Interviewer: The target is cystatin-B from Hydra vulgaris, of the cystatin family of cysteine protease inhibitors.

Target sequence: MSMPGGTTAMKDATDEVQHIIEKVKDQVLGKVNDALENYKAISFKTQVVAGVNYFIKVDIGNDRYIHLRVFRPLPFDNEKFELHSVQEHKSKEDELKYF

Starting antibody Fv: VH: QVQLPESGPRLVKPSETLSLTCSVSGEPVIREYTYLTWIRQHPGKGLEWIGNIFYTLRTYYSPSLKTRLTISIDTSKNQFYLRLNSATAADTAVYYCAREYSPVGEYATGNLGMDVWGQGTTVTVSS VL: DIVMTQSPLSLPVTPGEPASISCRSSQSVVYVLGYDYLDWYLQKPGQSPQLLIYLASYRASGVPDRFSGSGSGTYFTLKISRVEAEDVGVYYCMQRLGLPYTFGQGTKVEIK

A model of the two together, with the target as the first chain:
Amino acid sequence: MSMPGGTTAMKDATDEVQHIIEKVKDQVLGKVNDALENYKAISFKTQVVAGVNYFIKVDIGNDRYIHLRVFRPLPFDNEKFELHSVQEHKSKEDELKYF
Amino acid sequence: QVQLPESGPRLVKPSETLSLTCSVSGEPVIREYTYLTWIRQHPGKGLEWIGNIFYTLRTYYSPSLKTRLTISIDTSKNQFYLRLNSATAADTAVYYCAREYSPVGEYATGNLGMDVWGQGTTVTVSS
Amino acid sequence: DIVMTQSPLSLPVTPGEPASISCRSSQSVVYVLGYDYLDWYLQKPGQSPQLLIYLASYRASGVPDRFSGSGSGTYFTLKISRVEAEDVGVYYCMQRLGLPYTFGQGTKVEIK
Repeated sequence: MSMPGGTTAMKDATDEVQHIIEKVKDQVLGKVNDALENYKAISFKTQVVAGVNYFIKVDIGNDRYIHLRVFRPLPFDNEKFELHSVQEHKSKEDELKYF
Repeated sequence: QVQLPESGPRLVKPSETLSLTCSVSGEPVIREYTYLTWIRQHPGKGLEWIGNIFYTLRTYYSPSLKTRLTISIDTSKNQFYLRLNSATAADTAVYYCAREYSPVGEYATGNLGMDVWGQGTTVTVSS
Repeated sequence: DIVMTQSPLSLPVTPGEPASISCRSSQSVVYVLGYDYLDWYLQKPGQSPQLLIYLASYRASGVPDRFSGSGSGTYFTLKISRVEAEDVGVYYCMQRLGLPYTFGQGTKVEIK
């Protein structure tokens, strides 16, 4: 069980999480070298900060995965999702951790 | 220990600029997901949020002060500042700086909210 | 502006007795993940405010367990199970979901 400010337990991706990664897809394309032959959220964790950080495992096709850290600001900060970090070359089994 | 002492002139003449400094010690003035905040308290009154600056340098100001207010950071001095133009007697108050903390890392290590405040500095706007 | 309304504004107490302060917001202060962006602060006489409770119910480090916060959405309560002399001062709720951040009017707790 996580405290506010720590990362949560891992959960299976929801339609909302898939929506989040679609919102930052252009930013992801600017940071990754691999072709995105698929783009499906698999699992995620969250963290309360001055908003919410989402740590998301994404299937990009051909048994290749990336992990994203996507920031969701508080409502007064225009609510646009921001891609803050990407980890490339992840496996299906790699654990989602703070990065 | 993080500390946030405020400093600046205690007396400001009407129409002049009220300028205050918050010196940050114990951590960098820019810290991920943290707001640095100015709050004031008029004599005998409650607390009023003035504005803050996010670690991305985006600033947010109280609508009532927005046209006169600037908040900024100097990383080389590890300080952040309040500048309030065209001061009036209504600006007489104790001014506090505070940090609005957000933890970083896998586990929470602190308190979300304004967990560290300066000691306050009294500013009087008078002829 | 989200208006924060505290009750009572003055609370004389006898040491050892419980105290309760309510705070109402004109709008919900809940964001995603269900957290309420509502804090409680204490300003002791002659001192800067200090954080007591963050996100409605989480006690800040070093705050005695006689302090507890509860509530959700638009109605929140701070309780002191057994008031001590050092607990005198003005208690403020504050929301930090919307701009401007807004404080309640304050509740002055004093020994009667």

Where is the site?

Designer: It spans the N-terminal segment, the loops around Val49 and Pro75, neighbouring strands and the C-terminus. Antibody residues carry VH or VL and are numbered sequentially along each chain; all others are the target's. Every structure and binding effect here is computed, not measured.

Interviewer: The starting design is our first reference. What does VL p.Tyr31Thr/p.Val32Pro do?

Designer: Predicted affinity decreases. In CDR-L1, VL Tyr31 lies along Pro73, Leu74 and Pro75, hydrogen-bonding to the Pro73 backbone, while VL Val32 meets Val52 and Arg72. Their replacements reach only Phe76.

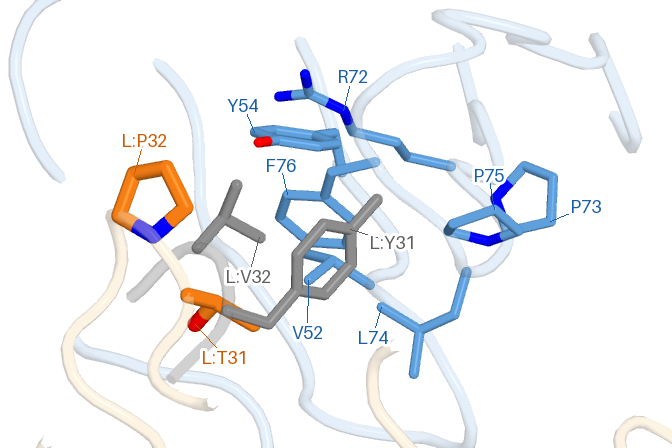
VL p.Tyr31Thr/p.Val32Pro near Val52 and Arg72 to Phe76, with old side chains gray, new ones orange and target residues blue. Each close-up shows one of several predicted models, with close polar atoms joined by dashes; the text counts only contacts that most of the models share.

Interviewer: What about VH p.Glu106Asp with VL p.Tyr37Trp?

Designer: The modelled interface improves, making this the reference. In CDR-H3, VH Asp106 gives up glutamate's salt bridge to Lys45 but keeps hydrogen bonds to Thr7 and the Tyr98 backbone and adds Lys97 contact. The larger ring at VL 37 covers Val48 and Ala50 besides Leu74. Either substitution could be responsible.

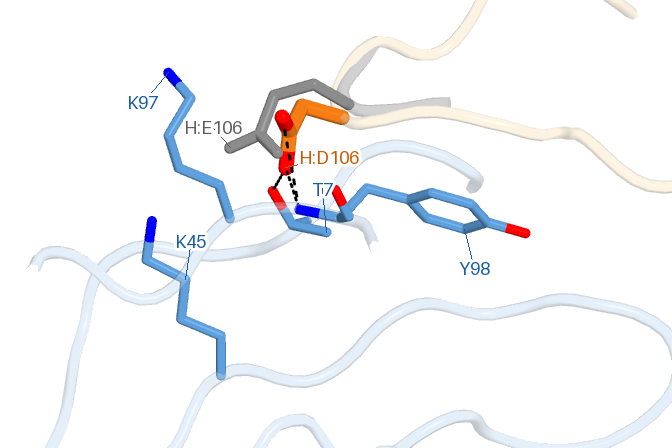
VH p.Glu106Asp with Thr7, Lys45, Lys97 and Tyr98.

Interviewer: And VL p.Val32Ala/p.Tyr54Ser?

Designer: That is predicted to be damaging. The shorter VL Ala32 keeps Arg72 but loses Val52, and framework VL Ser54 drops tyrosine's faint contact with Pro4. VL Tyr31 also slips off Pro73.

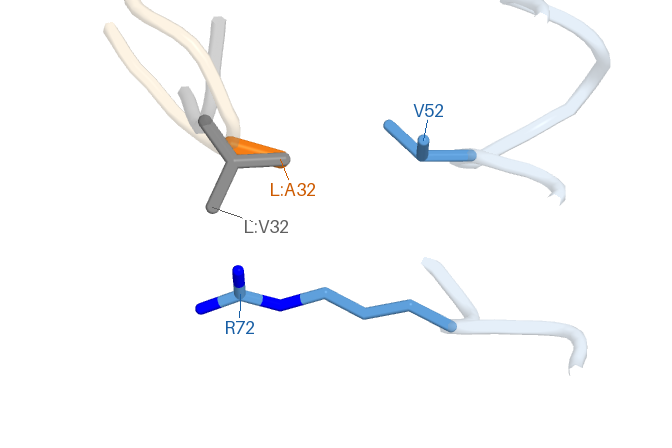
VL p.Val32Ala with Val52 and Arg72.

Interviewer: How does VH p.Phe54Met/p.Leu112Glu fare?

Designer: It is predicted to destabilize the complex. VH 54 trades Ala50 and Phe71 for Phe76 and Asp77. VH Leu112 rests on Val48 and Val49, which glutamate only grazes; a charge probably suits that greasy patch poorly.

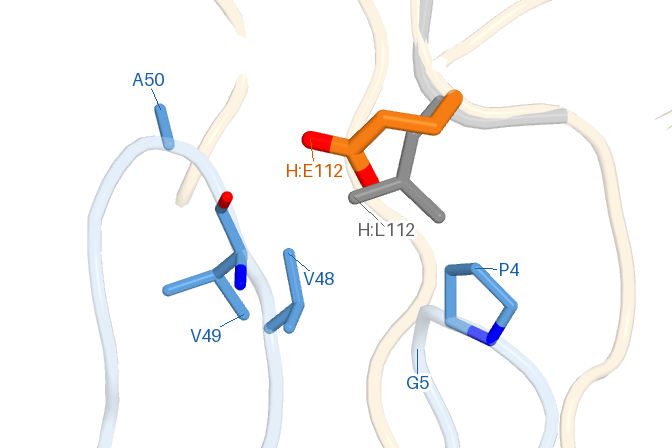
VH p.Leu112Glu with Pro4, Gly5 and Val48 to Ala50.

Interviewer: Next, VH p.Leu112Tyr with VL p.Tyr31Asn?

Designer: Predicted affinity decreases sharply. The reference's contacts with Val48, Val49 and the Pro75 loop are at stake, but no reliable arrangement emerges to show what changes.

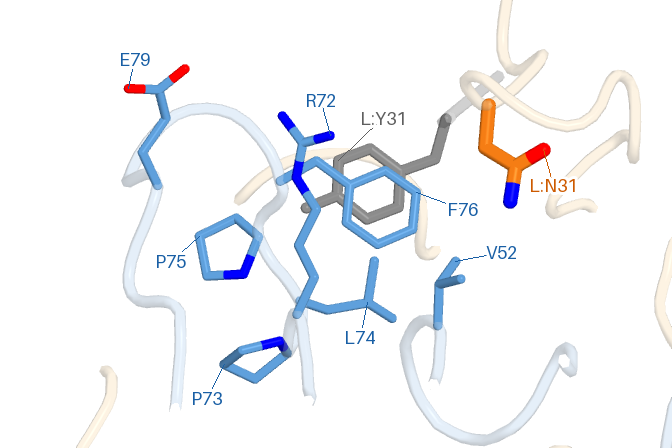
VL p.Tyr31Asn with Val52, Arg72 to Phe76 and Glu79.

Interviewer: What happens with VH p.Asp106Met/p.Tyr107Ala?

Designer: The modelled interface deteriorates. Methionine loses aspartate's hydrogen bonds to Thr7 and Tyr98, and alanine forfeits a light touch on Gly5 and Gly6. VH Gly105 also loses its backbone bond to Gln47, suggesting that CDR-H3 shifts.

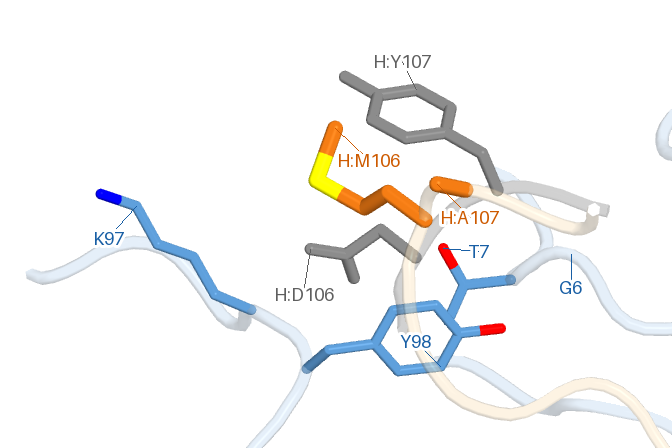
VH p.Asp106Met/p.Tyr107Ala with Gly6, Thr7, Lys97 and Tyr98.

Interviewer: And VH p.Gly105Ala with VL p.Tyr31Arg?

Designer: This is predicted to be severely damaging. The pair alters the glycine bonded to Gln47 and the ring on the Pro75 loop, but the modelled placement is too uncertain to blame either.

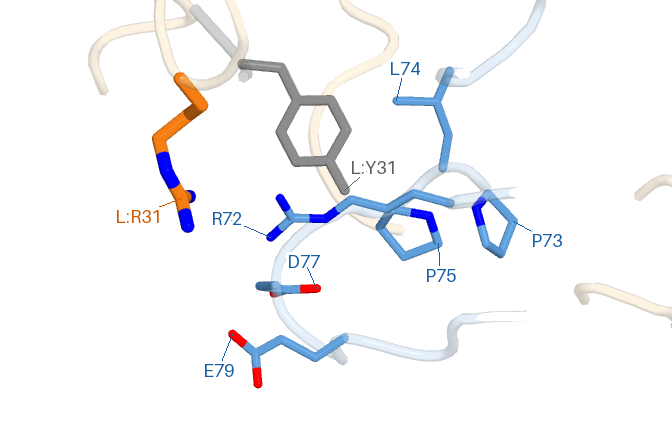
VL p.Tyr31Arg with Arg72 to Pro75, Asp77 and Glu79.

Interviewer: What of VH p.Tyr60Asn with VL p.Tyr31Met?

Designer: The round is predicted to destabilize the complex greatly. VH Asn60 loses tyrosine's Phe76 packing and Asp77 hydrogen bond. VL Met31 abandons Pro73 to Pro75 and Glu79 for Phe76, and the salt bridge from VH Arg58 to Asp77 disappears. Removing both rings seems to loosen the hold on this loop.

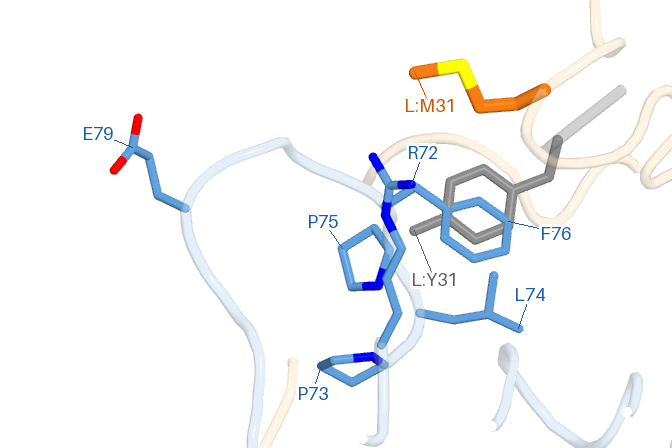
VL p.Tyr31Met with Arg72 to Phe76 and Glu79.

Interviewer: How about VH p.Pro103Gly with VL p.Trp37Tyr?

Designer: Predicted affinity decreases. VH Pro103 sits against Gly5 and Val49, whereas glycine merely brushes Gly5. The restored VL Tyr37 hydrogen-bonds to the Val49 and Gly51 backbones but stops covering Val48 and Ala50. The new bonds apparently do not offset the pair's losses.

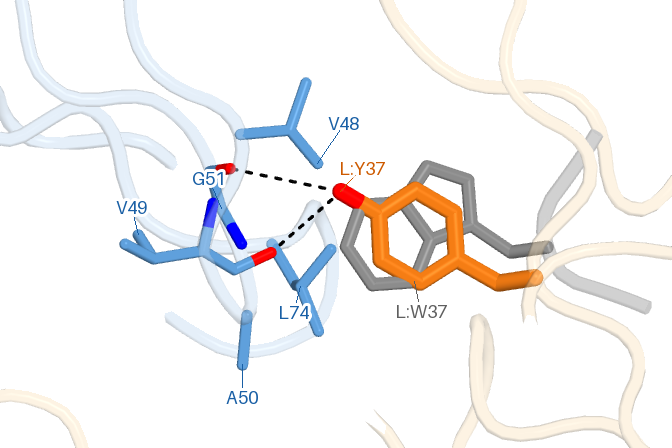
VL p.Trp37Tyr with Val48 to Gly51 and Leu74.

Interviewer: And VH p.Tyr33Trp/p.Arg58Glu?

Designer: These substitutions are predicted to be damaging. In CDR-H1, tryptophan preserves the packing but loses tyrosine's hydrogen bonds to Asn53, Arg69 and His84. In CDR-H2, glutamate replaces salt bridges to Asp77 and Glu82 with likely repulsion from Asp77.

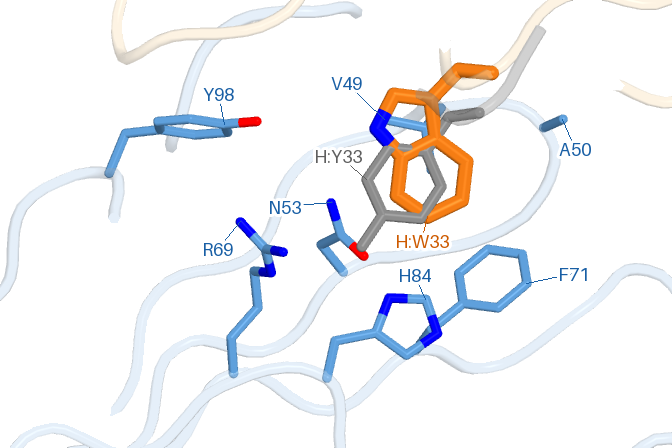
VH p.Tyr33Trp with Val49, Asn53, Arg69, Phe71 and His84.

Interviewer: What does VH p.Tyr35Arg/p.Leu112Phe give?

Designer: It is predicted to be tolerated, with essentially no change, so the reference stays. VH Arg35 leaves Ala50 for Phe76 and a salt bridge to Asp77, while VH Arg58 loses its own bridge there. VH Phe112 keeps both valines and adds Pro4 and Gly5. Gains and losses may cancel.

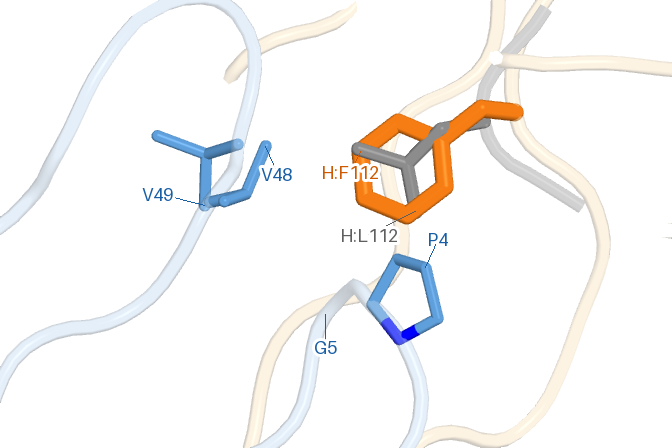
VH p.Leu112Phe with Pro4, Gly5, Val48 and Val49.

Interviewer: Now VH p.Tyr107Trp with VL p.Leu55Arg?

Designer: The modelled interface deteriorates. VH Trp107 reaches Met3, and VL 55 moves from Pro4 to Val48. Meanwhile VH Pro103 loses its packing and VH Asp106 its backbone pairing with Thr7, which may outweigh the new contacts.

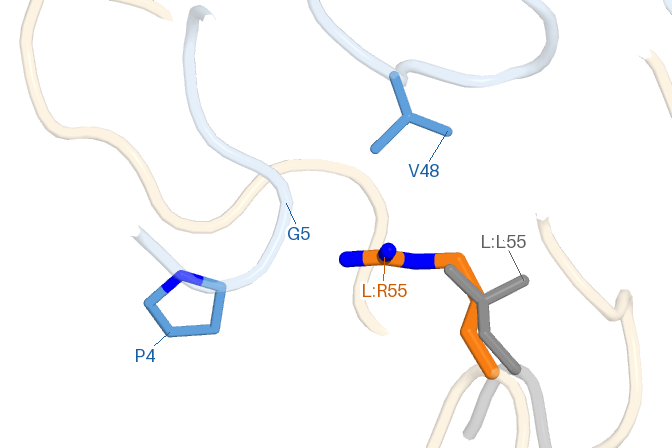
VL p.Leu55Arg with Pro4, Gly5 and Val48.

Interviewer: And VH p.Asp106Thr/p.Leu112Ile?

Designer: Here predicted affinity decreases. Threonine keeps the bond to the Tyr98 backbone but loses Thr7 and Lys97, perhaps because bridging the target's two ends takes a carboxylate. Isoleucine exchanges Val49 for Pro4.

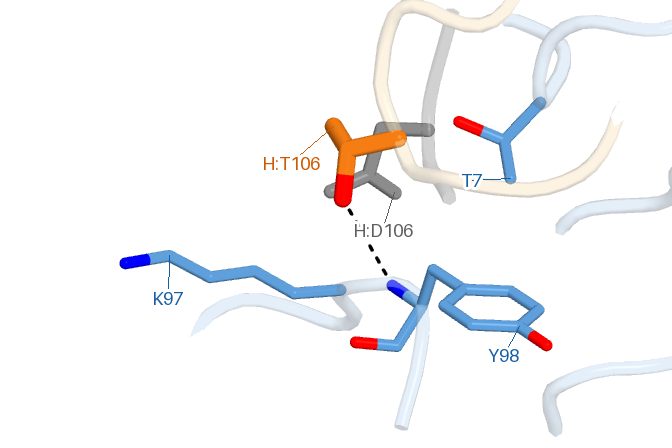
VH p.Asp106Thr with Thr7, Lys97 and Tyr98.

Interviewer: What about VH p.Arg58Lys with VL p.Leu99Trp?

Designer: Together they are predicted to destabilize the complex. Lysine pairs with Asp77 alone, where arginine's broader head also reaches Glu82. In CDR-L3, tryptophan meets Phe76 as leucine does, its extra bulk finding no new partner.

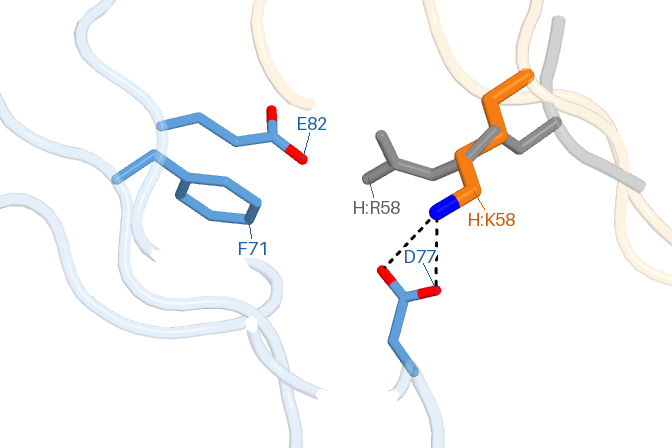
VH p.Arg58Lys with Phe71, Asp77 and Glu82.

Interviewer: How does VH p.Tyr35Phe/p.Ser102Arg turn out?

Designer: It is predicted to be highly damaging, and yields no trustworthy structure. In the reference both positions meet Ala50, the serine through a backbone hydrogen bond. Arginine may be too large there, though that is conjecture.

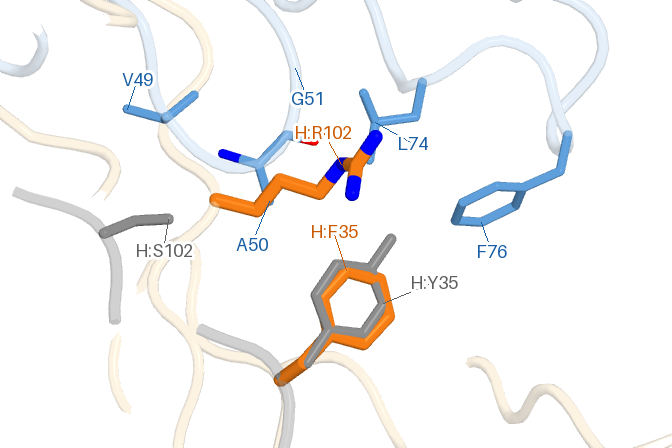
VH p.Tyr35Phe/p.Ser102Arg laid onto the earlier design's pose, with Val49 to Gly51, Leu74 and Phe76.

Interviewer: And VH p.Tyr60Phe with VL p.Tyr31Trp?

Designer: This is predicted to be advantageous and becomes the reference. VH Phe60 loses the hydrogen bond to Asp77 but lies against it and Phe76. VL Trp31 gives up the Pro73 backbone bond, keeps the loop packing and Glu79 bond, and extends to Gly51 and Arg72. Broader aromatic coverage plausibly helps, though neither substitution is isolated.

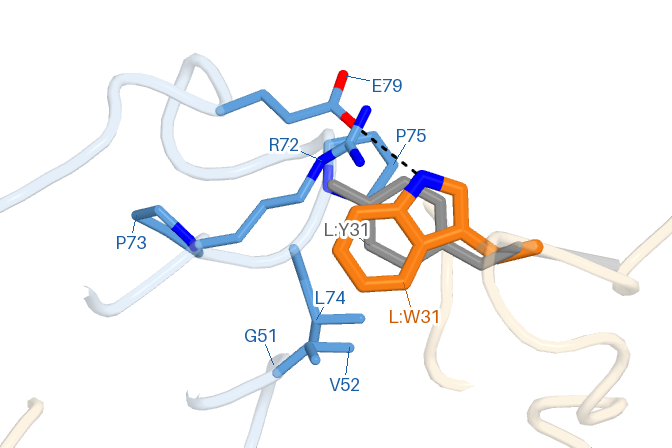
VL p.Tyr31Trp with Gly51, Val52, Arg72 to Pro75 and Glu79.

Interviewer: Which design is best overall?

Designer: That one, carrying VH p.Tyr60Phe/p.Glu106Asp and VL p.Tyr31Trp/p.Tyr37Trp. Its interface is confidently modelled, and predicted affinity increases greatly over the start.

Final sequences: VH: QVQLPESGPRLVKPSETLSLTCSVSGEPVIREYTYLTWIRQHPGKGLEWIGNIFYTLRTFYSPSLKTRLTISIDTSKNQFYLRLNSATAADTAVYYCAREYSPVGDYATGNLGMDVWGQGTTVTVSS VL: DIVMTQSPLSLPVTPGEPASISCRSSQSVVWVLGYDWLDWYLQKPGQSPQLLIYLASYRASGVPDRFSGSGSGTYFTLKISRVEAEDVGVYYCMQRLGLPYTFGQGTKVEIK

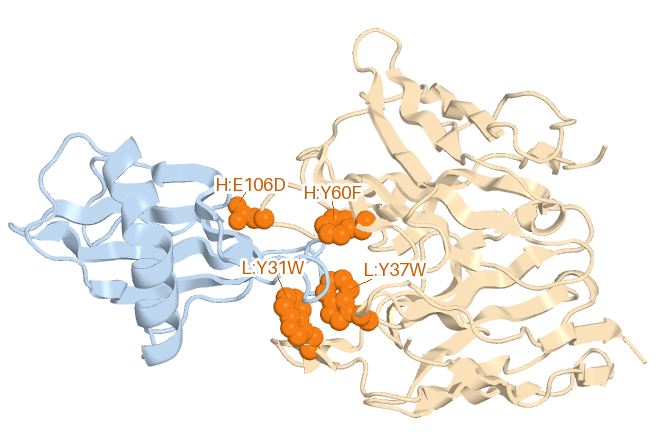
The whole final complex, target pale blue and binder pale orange, with side chains that differ from the start as orange spheres.

Interviewer: So what does this target want from a binder?

Designer: Substitutions came in pairs, so single-position preferences are inferences. The predictions favor broad rings on the two loops: tryptophan at VL 31 and VL 37, and an aromatic at VH 60. VH 112 suits leucine or perhaps phenylalanine against Val48 and Val49. Polar anchors surround this core: VH Tyr33 bonding to Asn53, Arg69 and His84, VH Arg58 pairing with Asp77 and Glu82, and VH Asp106 linking Thr7 to Tyr98.

The predictions also favor keeping VH Ser102, Pro103 and Gly105 in CDR-H3. They argue against non-aromatic residues at VL 31, negative charge at VH 58 or VH 112, uncharged residues at VH 106, and bulk that finds no new partner.